Client: The target is an HNH/Endo VII superfamily nuclease toxins domain-containing protein from Pseudomonadota.

Target sequence: MPSSKNKHLDHSRTTYHPDGSITFYDHKGRAVTYDKYGNPDFSPYAEKEVTSTRFNGDRKHDNKIANEEIGYKGDKKEDIYKAPPGKVWHHVDKETLILLDAELHKNFPHTGGASELIHG

Starting minibinder: DSQLIKSLEHELKATKNIVKKGEGPPFAQDIIKLYEFLIKNGGKLSPKVIKKLKKLRKKFKNDPRSLNMLNFIIMILASFHGIDEIDLD

The two are predicted to dock like this:
């Protein structure tokens, strides 16, 4: 009952910055800073980074391009359309994806703002 | 929750500063009013708050910048209340 207020984030560690940004911490101590517009910065946790002008914001399309760039094929033919096991491809901007741990990405809510901006 | 109010006050100040610089999203004044409303109501997820969030989500639907800032407010509220998301549909 009392634990429901801190499901993914440890707000006892929440840090407020003079520029209007906020840093949230998960219960493992990983830290993500949100700018004053609500955009998370996952870049400290990027395992891979792929830049392409061919990204169009469709998840399967963009995943395939990013996977091909890093040499990931998976076990099955359809795996090329998914991030590697336990990972996600996260849009930093229109032309940039970063590979993140899926748990990290789930724990730190994101607005979908980069995806919405890309898709229009 | 004093941490929730602190976060809302911090972001209210940041939003006002964005507007002073002429850099605010089209619905910046609605966002400021929402922060003030939430702070005045102690950050509660009351039916009145849910109704206001639904109204603004509809109003902002075609403005990605305003919608992104609204979604950030929704994320803050959900996080401090210990829920995965707030149902606005």
């Amino acid at each position: 009952m009392p634990s429901s207020k801190n499901k993914h984030l440890d707000h006892s560690r929440t840090t407020y910055h003079p520029d209007g940004s906020i840093t949230f911490y998960d219960h493992k101590g990983r830290a993500v800073t949100y700018d004053k517009y609500g955009n998370p910065d996952f870049s400290p946790y990027a395992e891979k980074e792929v830049t392409s002008t061919r990204f169009n914001g469709d998840r399967k399309h963009d995943n395939k391009i990013a996977n091909e760039e890093i040499g990931y094929k998976g076990d099955k033919k359809e795996d090329i359309y998914k991030a590697p096991p336990g990972k996600v491809w996260h849009h930093v901007d229109k032309e940039t994806l970063i590979l993140l741990d899926a748990e990290l990405h789930k724990n730190f809510p994101h607005t979908g703002g980069a995806s919405e901006l890309i898709h229009g | 929750d004093s941490q929730l109010i602190k976060s809302l006050e911090h972001e209210l100040k940041a939003t006002k500063n964005i507007v002073k610089k002429g850099e605010g999203p089209p619905f910046a004044q609605d966002i400021i009013k929402l922060y003030e409303f939430l702070i005045k109501n102690g950050g509660k997820l009351s039916p009145k708050v849910i109704k206001k969030l639904k109204k603004l989500r509809k109003k902002f639907k075609n403005d990605p910048r305003s919608l992104n800032m609204l979604n950030f407010i929704i994320m803050i509220l959900a996080s401090f209340h210990g829920i995965d998301e707030i149902d606005l549909d």

Consultant: Every structure and binding outcome here comes from prediction, and none from measurement.

Client: Binder Gly82, in a loop, brushes target Lys5, Asn6 and Lys7. Would the G82T variant be expected to outcompete the starting design?

Consultant: Plausibly not; they look evenly matched, so the starting design is the current lead. The binder shifts, and Thr82 only grazes target Asn6. The added side chain seems to find little to hold.

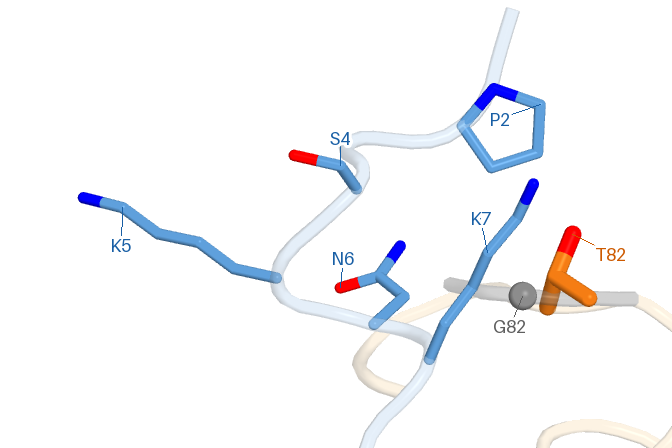
G82T near target Lys5, Asn6 and Lys7, with the old residue gray, the new one orange and target residues blue. Only one of the repeated predictions is pictured each time, with dashes for its possible hydrogen bonds; the description keeps to bonds found in a majority of the models.

Client: In the binder's loops, Glu23 grazes target Tyr37, while Asp84 rests against target Lys7 in a salt bridge. True or false: E23K+D84E is predicted to favor binding.

Consultant: False; it is predicted to disfavor binding. The variant has no reliable placement, so its contacts are unknown. Either the charge reversal or the longer acid could be responsible.

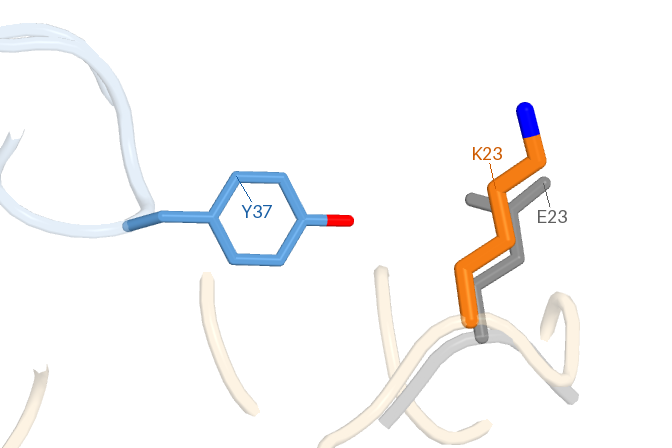
E23K overlaid on the lead's pose, beside target Tyr37.

Client: Binder Asn68, on helix 4, hydrogen-bonds to the target's Tyr37 backbone, Asn39 and Thr111, and leans on that threonine. Say whether N68Y hurts or helps.

Consultant: It hurts predicted binding badly, leaving no dependable bound arrangement. A bulky, rigid ring probably fits poorly where the small amide meets these polar groups.

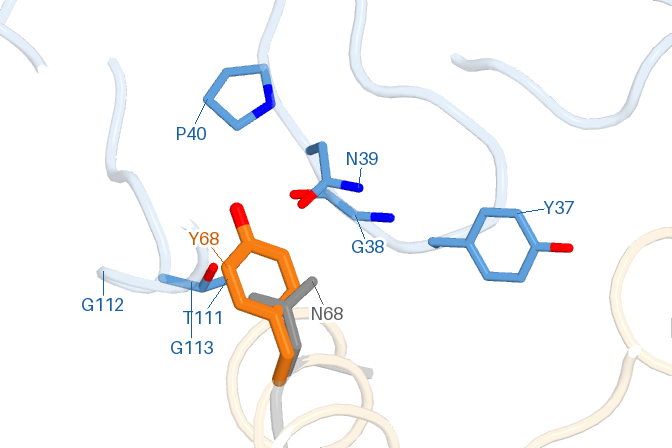
N68Y overlaid on the lead's pose, near target Tyr37, Asn39 and Thr111.

Client: Also on helix 4, binder Phe72 lies against target Tyr34 and Gly38. How does F72S alter recognition of the target?

Consultant: Predicted recognition worsens sharply, and the binder's position becomes uncertain. Small, polar serine presumably cannot cover the surface that the phenyl ring shields from water.

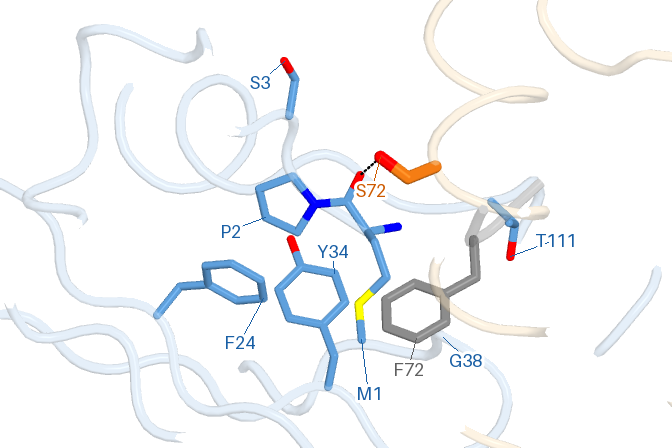
F72S with target Phe24, Tyr34, Gly38 and Thr111.

Client: Binder His10, on helix 1, contacts target Tyr16, His17, Gly20 and Ile22, hydrogen-bonding to the backbone at His17 and Ser21. Binder Glu23 skims target Tyr37. Is H10I+E23M predicted to bind more tightly than the current lead?

Consultant: No, far less tightly in the prediction, with no trustworthy complex. Isoleucine's side chain cannot form hydrogen bonds, which may matter, but Met23 could share the blame.

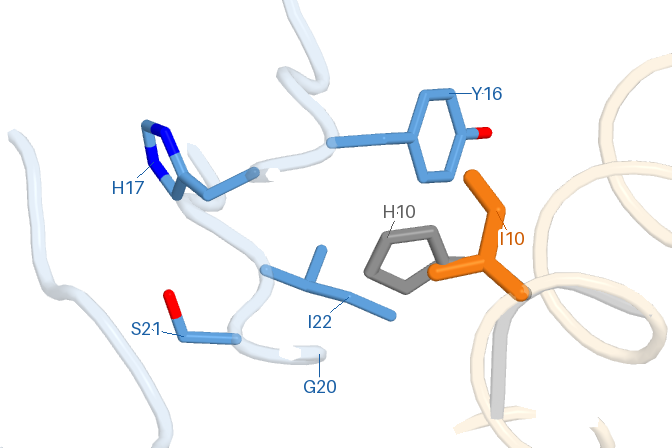
H10I overlaid on the lead's pose, among target Tyr16, His17, Gly20, Ser21 and Ile22.

Client: Binder Phe80, on helix 4, sits against target His11, and binder Asp84 pairs with target Lys7. Would F80N+D84E outcompete the current lead?

Consultant: No, it is predicted to lose by a wide margin. Neither new side chain can be placed reliably. Losing the aromatic cover on target His11 is a plausible cause, though neither change appears alone.

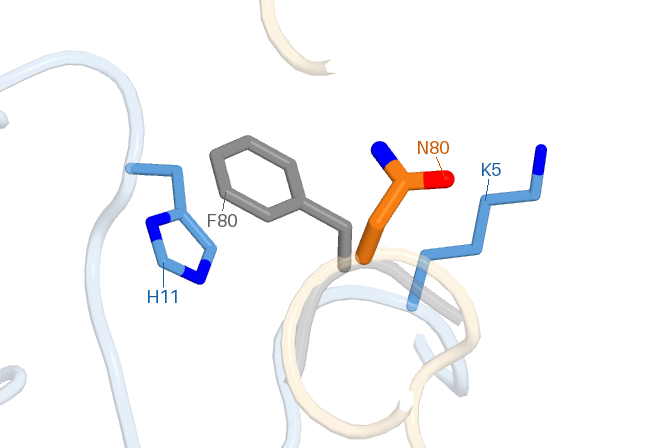
F80N overlaid on the lead's pose, near target Lys5 and His11.

Client: Binder Asn71, on helix 4, only just reaches target Thr111. True or false: N71Q would favor binding.

Consultant: False; it is expected to disfavor binding strongly. No convincing bound position emerges. Glutamine adds just a methylene group, and the faint original contact does not explain so large a loss.

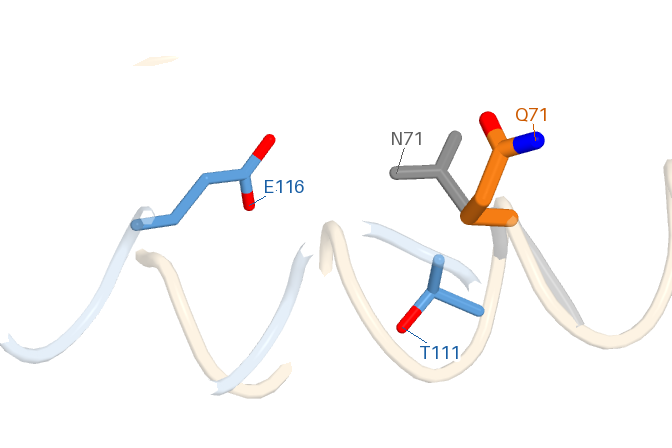
N71Q overlaid on the lead's pose, near target Thr111 and Glu116.

Client: Binder Ser7, on helix 1, rests on target Tyr16 and hydrogen-bonds to it. Does S7A hurt or help?

Consultant: It helps predicted binding, and this variant becomes the current lead. Ala7 stays against target Tyr16 without the hydrogen bond. Alanine favors helices and has no hydroxyl to pull away from water, which may outweigh the lost bond.

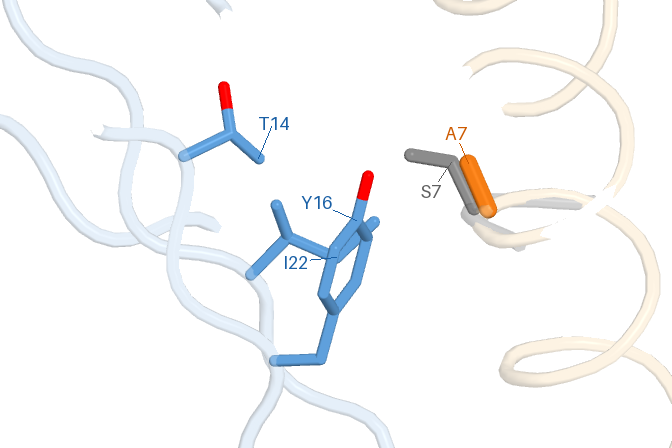
S7A with target Thr14, Tyr16 and Ile22.

Client: In this lead, binder Glu11 on helix 1 lies against target Ile22, and binder Asp84 merely brushes target His8. How does E11D+D84K alter recognition?

Consultant: Modelled recognition worsens. Asp11 only grazes target Gly20 and Ile22, and Lys84 has no steady partner. Gains elsewhere, including binder Ala14 against target Gly20, do not compensate. Shorter reach at position 11 may be costly, as may a positive charge near the target's lysine-bearing loop.

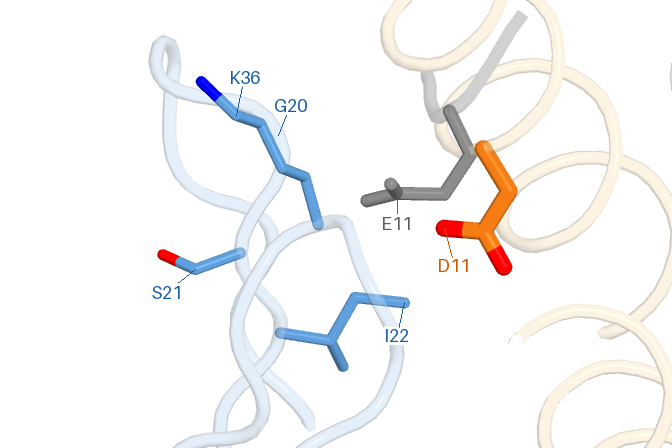
E11D with target Gly20, Ser21, Ile22 and Lys36.

Client: Binder Phe72 now nestles among target Ile22, Tyr34, Tyr37 and Gly38, while binder Phe80 meets target His11. Is F72Y+F80I expected to bind more tightly?

Consultant: No, the expectation is much weaker binding, and the docking is uncertain. Burying a hydroxyl at position 72 could be costly, and branched isoleucine may match the histidine less well than a flat ring. Their effects cannot be separated here.

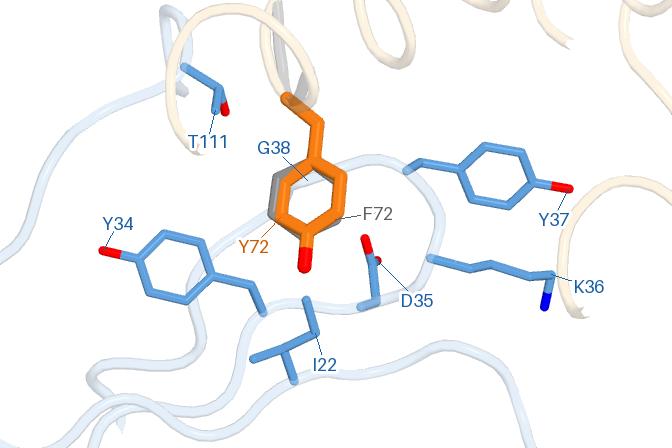
F72Y overlaid on the lead's pose, among target Ile22, Tyr34, Tyr37 and Gly38.

Client: Binder Gln3, early in helix 1, contacts target His11. Binder Asn68 now only skims target Tyr37, Asn39 and Glu116. Would Q3L+N68Q outcompete the current lead?

Consultant: Yes, the prediction is that it would, and both changes carry forward. Leu3 keeps the His11 contact, while Gln68 lies against target Tyr37 and hydrogen-bonds to Asn39. Binder Met75 and Phe80 also pick up target His110 and Phe24, respectively. The longer amide may reach its partner more easily, and leucine may offer a better nonpolar surface, but the credit belongs to the pair.

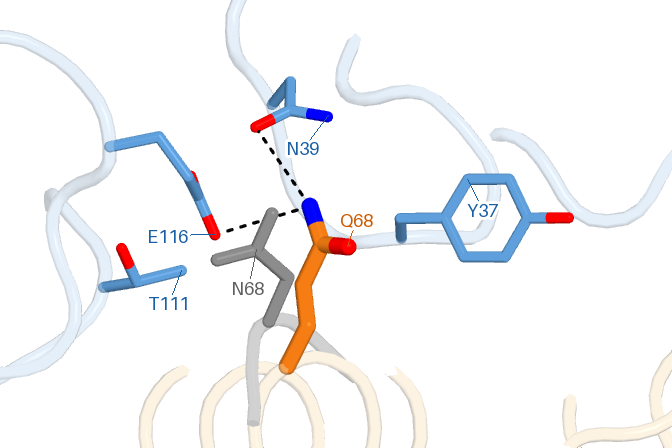
N68Q with target Tyr37, Asn39, Thr111 and Glu116.

Client: Binder Gln68 holds target Tyr37 and Asn39, and binder Phe72 meets target Tyr34, Lys36, Tyr37 and Gly38. True or false: Q68R+F72H would favor binding.

Consultant: False; computed binding falls steeply, with no credible placement. Arginine may be too large for its site, or histidine too polar to replace the phenyl ring, or both.

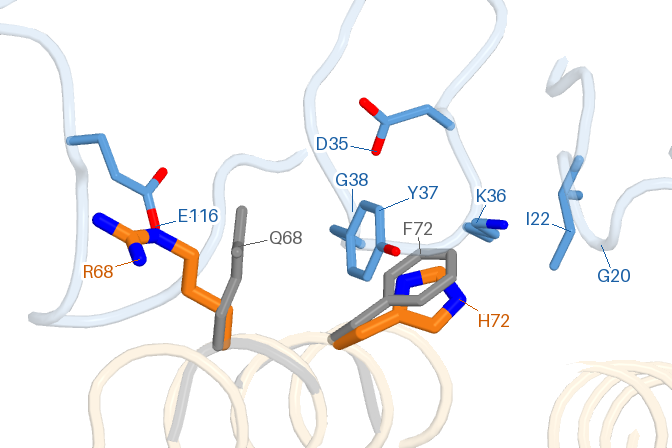
Q68R+F72H overlaid on the lead's pose, near target Lys36, Tyr37, Gly38 and Glu116.

Client: Binder Ala7 rests on target Tyr16, and binder Gln68 still engages target Tyr37 and Asn39. Say whether A7F+Q68I hurts or helps.

Consultant: Neither, by prediction, so the current lead stands. Phe7 spreads across target Tyr16, Ile22 and Phe24, and binder Glu23 gains a salt bridge to target Lys36. However, Ile68 loses the hydrogen bond to target Asn39, and binder His10, Phe72 and Met75 give up contacts. Gains and losses may cancel.

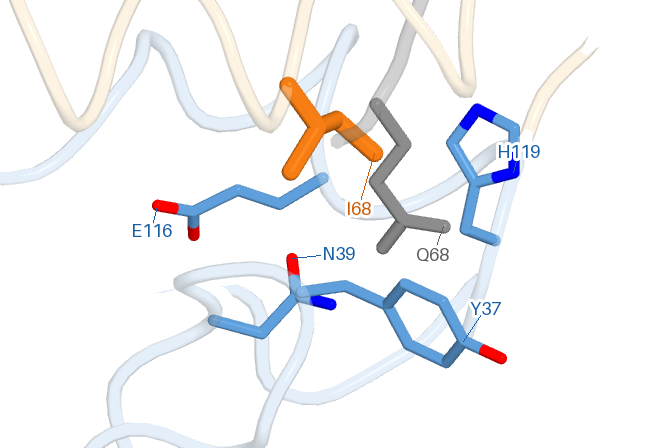
Q68I with target Tyr37, Asn39, Glu116 and His119.

Client: Binder Glu11 leans on target Ile22. How does E11R alter recognition?

Consultant: Predicted recognition improves, making this the current lead. Arg11 keeps the Ile22 contact and hydrogen-bonds to the target backbone at Gly20 and Lys36. Its long side chain ends in hydrogen-bond donors, which probably suit backbone carbonyls as glutamate cannot. Binder His10 also gains a bond to the Gly20 backbone, binder Ala14 settles against that glycine, and binder Glu23 forms a salt bridge with target Lys36.

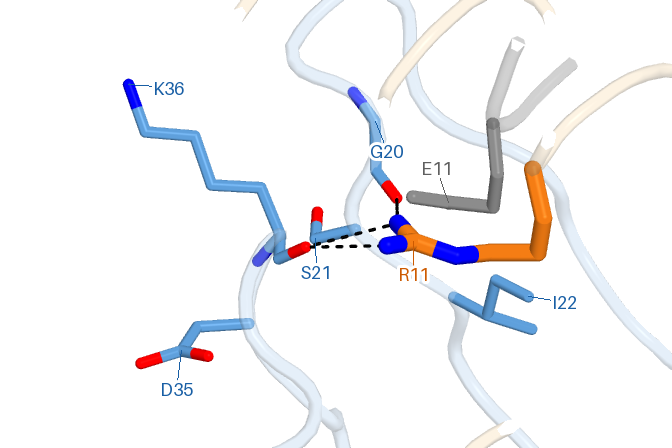
E11R with target Gly20, Ile22, Asp35 and Lys36.

Client: Binder Lys6, on helix 1, lies along target Tyr16. Is K6T predicted to bind more tightly?

Consultant: No, about as tightly in the model, and it is not kept. Thr6 still meets Tyr16, suggesting that this contact needs no charge. Binder Gln68 and Phe72 gain contacts, while binder Asp84 stops resting on target Lys7.

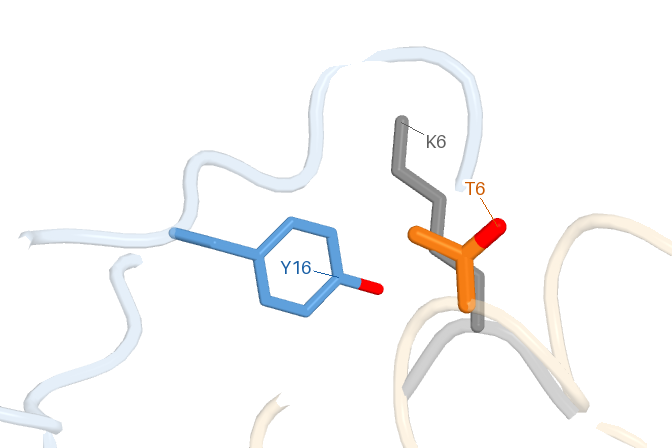
K6T beside target Tyr16.

Client: Binder His81, on helix 4, has no consistent target contact. Would H81N outcompete the current lead?

Consultant: Plausibly not; the predictions are about level, so the lead stays. Asn81 just brushes target Lys5, and binder Asp84 loses its packing with target Lys7 and hydrogen bond to His8. Position 81 seems too peripheral for this swap to matter.

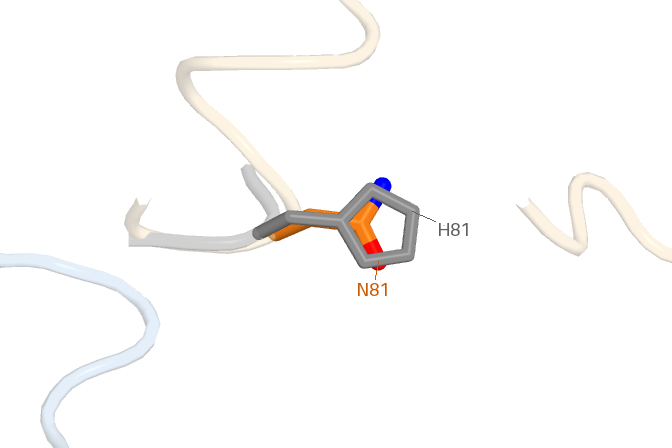
H81N, with no target residue close enough to draw.

Client: Binder His10 contacts target Tyr16, His17, Gly20 and Ile22, now bonding to the backbone at His17, Gly20 and Ser21. True or false: H10Y would favor binding.

Consultant: False; predicted binding is essentially unaffected, and histidine stays. Tyr10 still lies against target Tyr16, Gly20 and Ile22 and bonds to the His17 and Gly20 backbone, though binder Ala14 loses its contact. Another ring that donates hydrogen bonds can apparently do the same job.

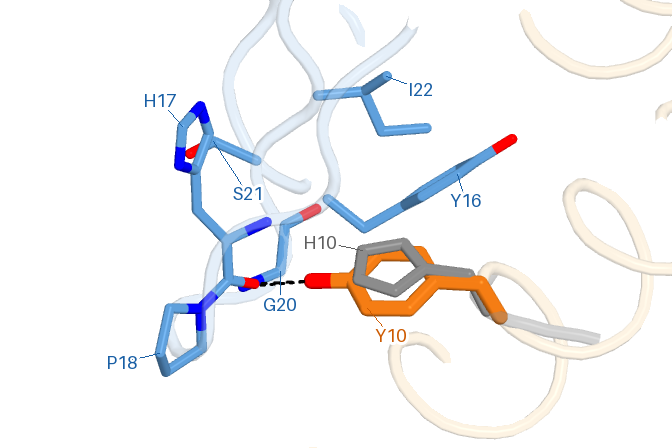
H10Y among target Tyr16, His17, Gly20, Ser21 and Ile22.

Client: Binder Arg11 bridges the target backbone at Gly20 and Lys36 while resting on Ile22. Does R11Q hurt or help?

Consultant: It hurts predicted binding. Gln11 keeps the Ile22 contact but loses the backbone bonds, and binder His10 loses its packing against target Ile22 and its bonds to Gly20 and Ser21. Arginine's reach likely both secures the target backbone and steadies its own neighbor.

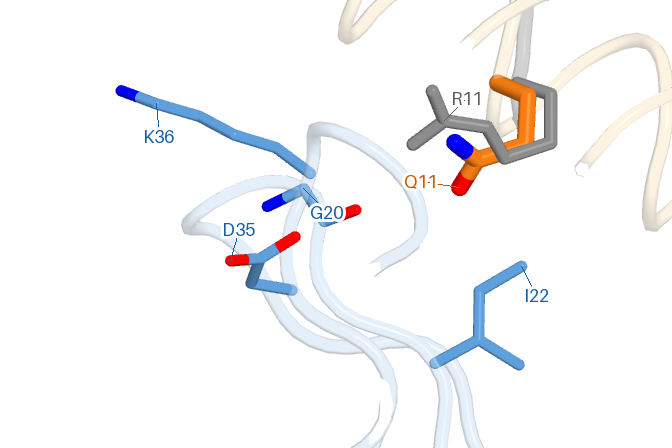
R11Q with target Gly20, Ile22, Asp35 and Lys36.

Client: Which design comes out best overall?

Consultant: The one carrying Q3L+S7A+E11R+N68Q. It is predicted to bind far better than the starting design, with a confidently modelled interface.

Its sequence: DSLLIKALEHRLKATKNIVKKGEGPPFAQDIIKLYEFLIKNGGKLSPKVIKKLKKLRKKFKNDPRSLQMLNFIIMILASFHGIDEIDLD

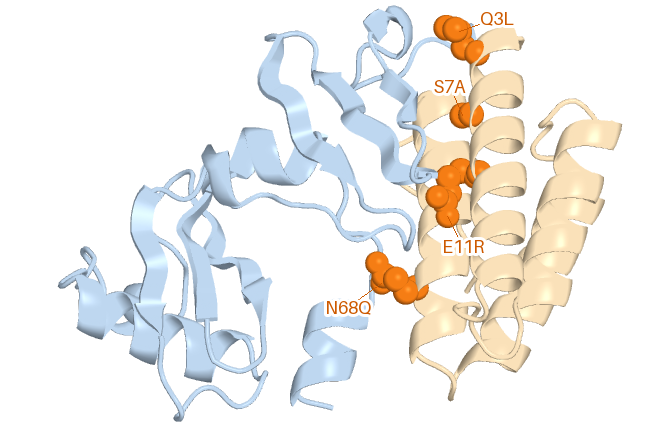
The whole final complex, with the target pale blue, the binder pale orange and the side chains of Q3L+S7A+E11R+N68Q as orange spheres.

Client: What does this target want from a binder?

Consultant: The predictions favor a grip shared by helices 1 and 4. On helix 1, they prefer alanine over serine at position 7 against target Tyr16, a hydrogen-bonding ring at 10, and arginine at 11 to reach the target backbone at Gly20 and Lys36. Leucine at 3 meets target His11, though its benefit is seen only together with glutamine at 68.

On helix 4, that glutamine bonds to target Asn39, Thr111 and the Gly38 backbone. The predictions favor phenylalanine at 72 against target Tyr34 and Gly38, and probably at 80 against target His11. Binder Asn71 bonds to the target's Thr111 backbone. Binder Met75 covers target Phe24, Tyr34 and Pro109, and binder Ser79 bonds to target His11, though no variant tests either. Acidic loop residues at 23 and 84 pair with target Lys36 and Lys7.

The predictions argue against glutamine at 11, tyrosine at 68, glutamine at 71 and serine at 72. Every other replacement of binder Phe72, Phe80, Glu23 or Asp84 also fares worse, but always within a pair of changes, so those warnings are less certain.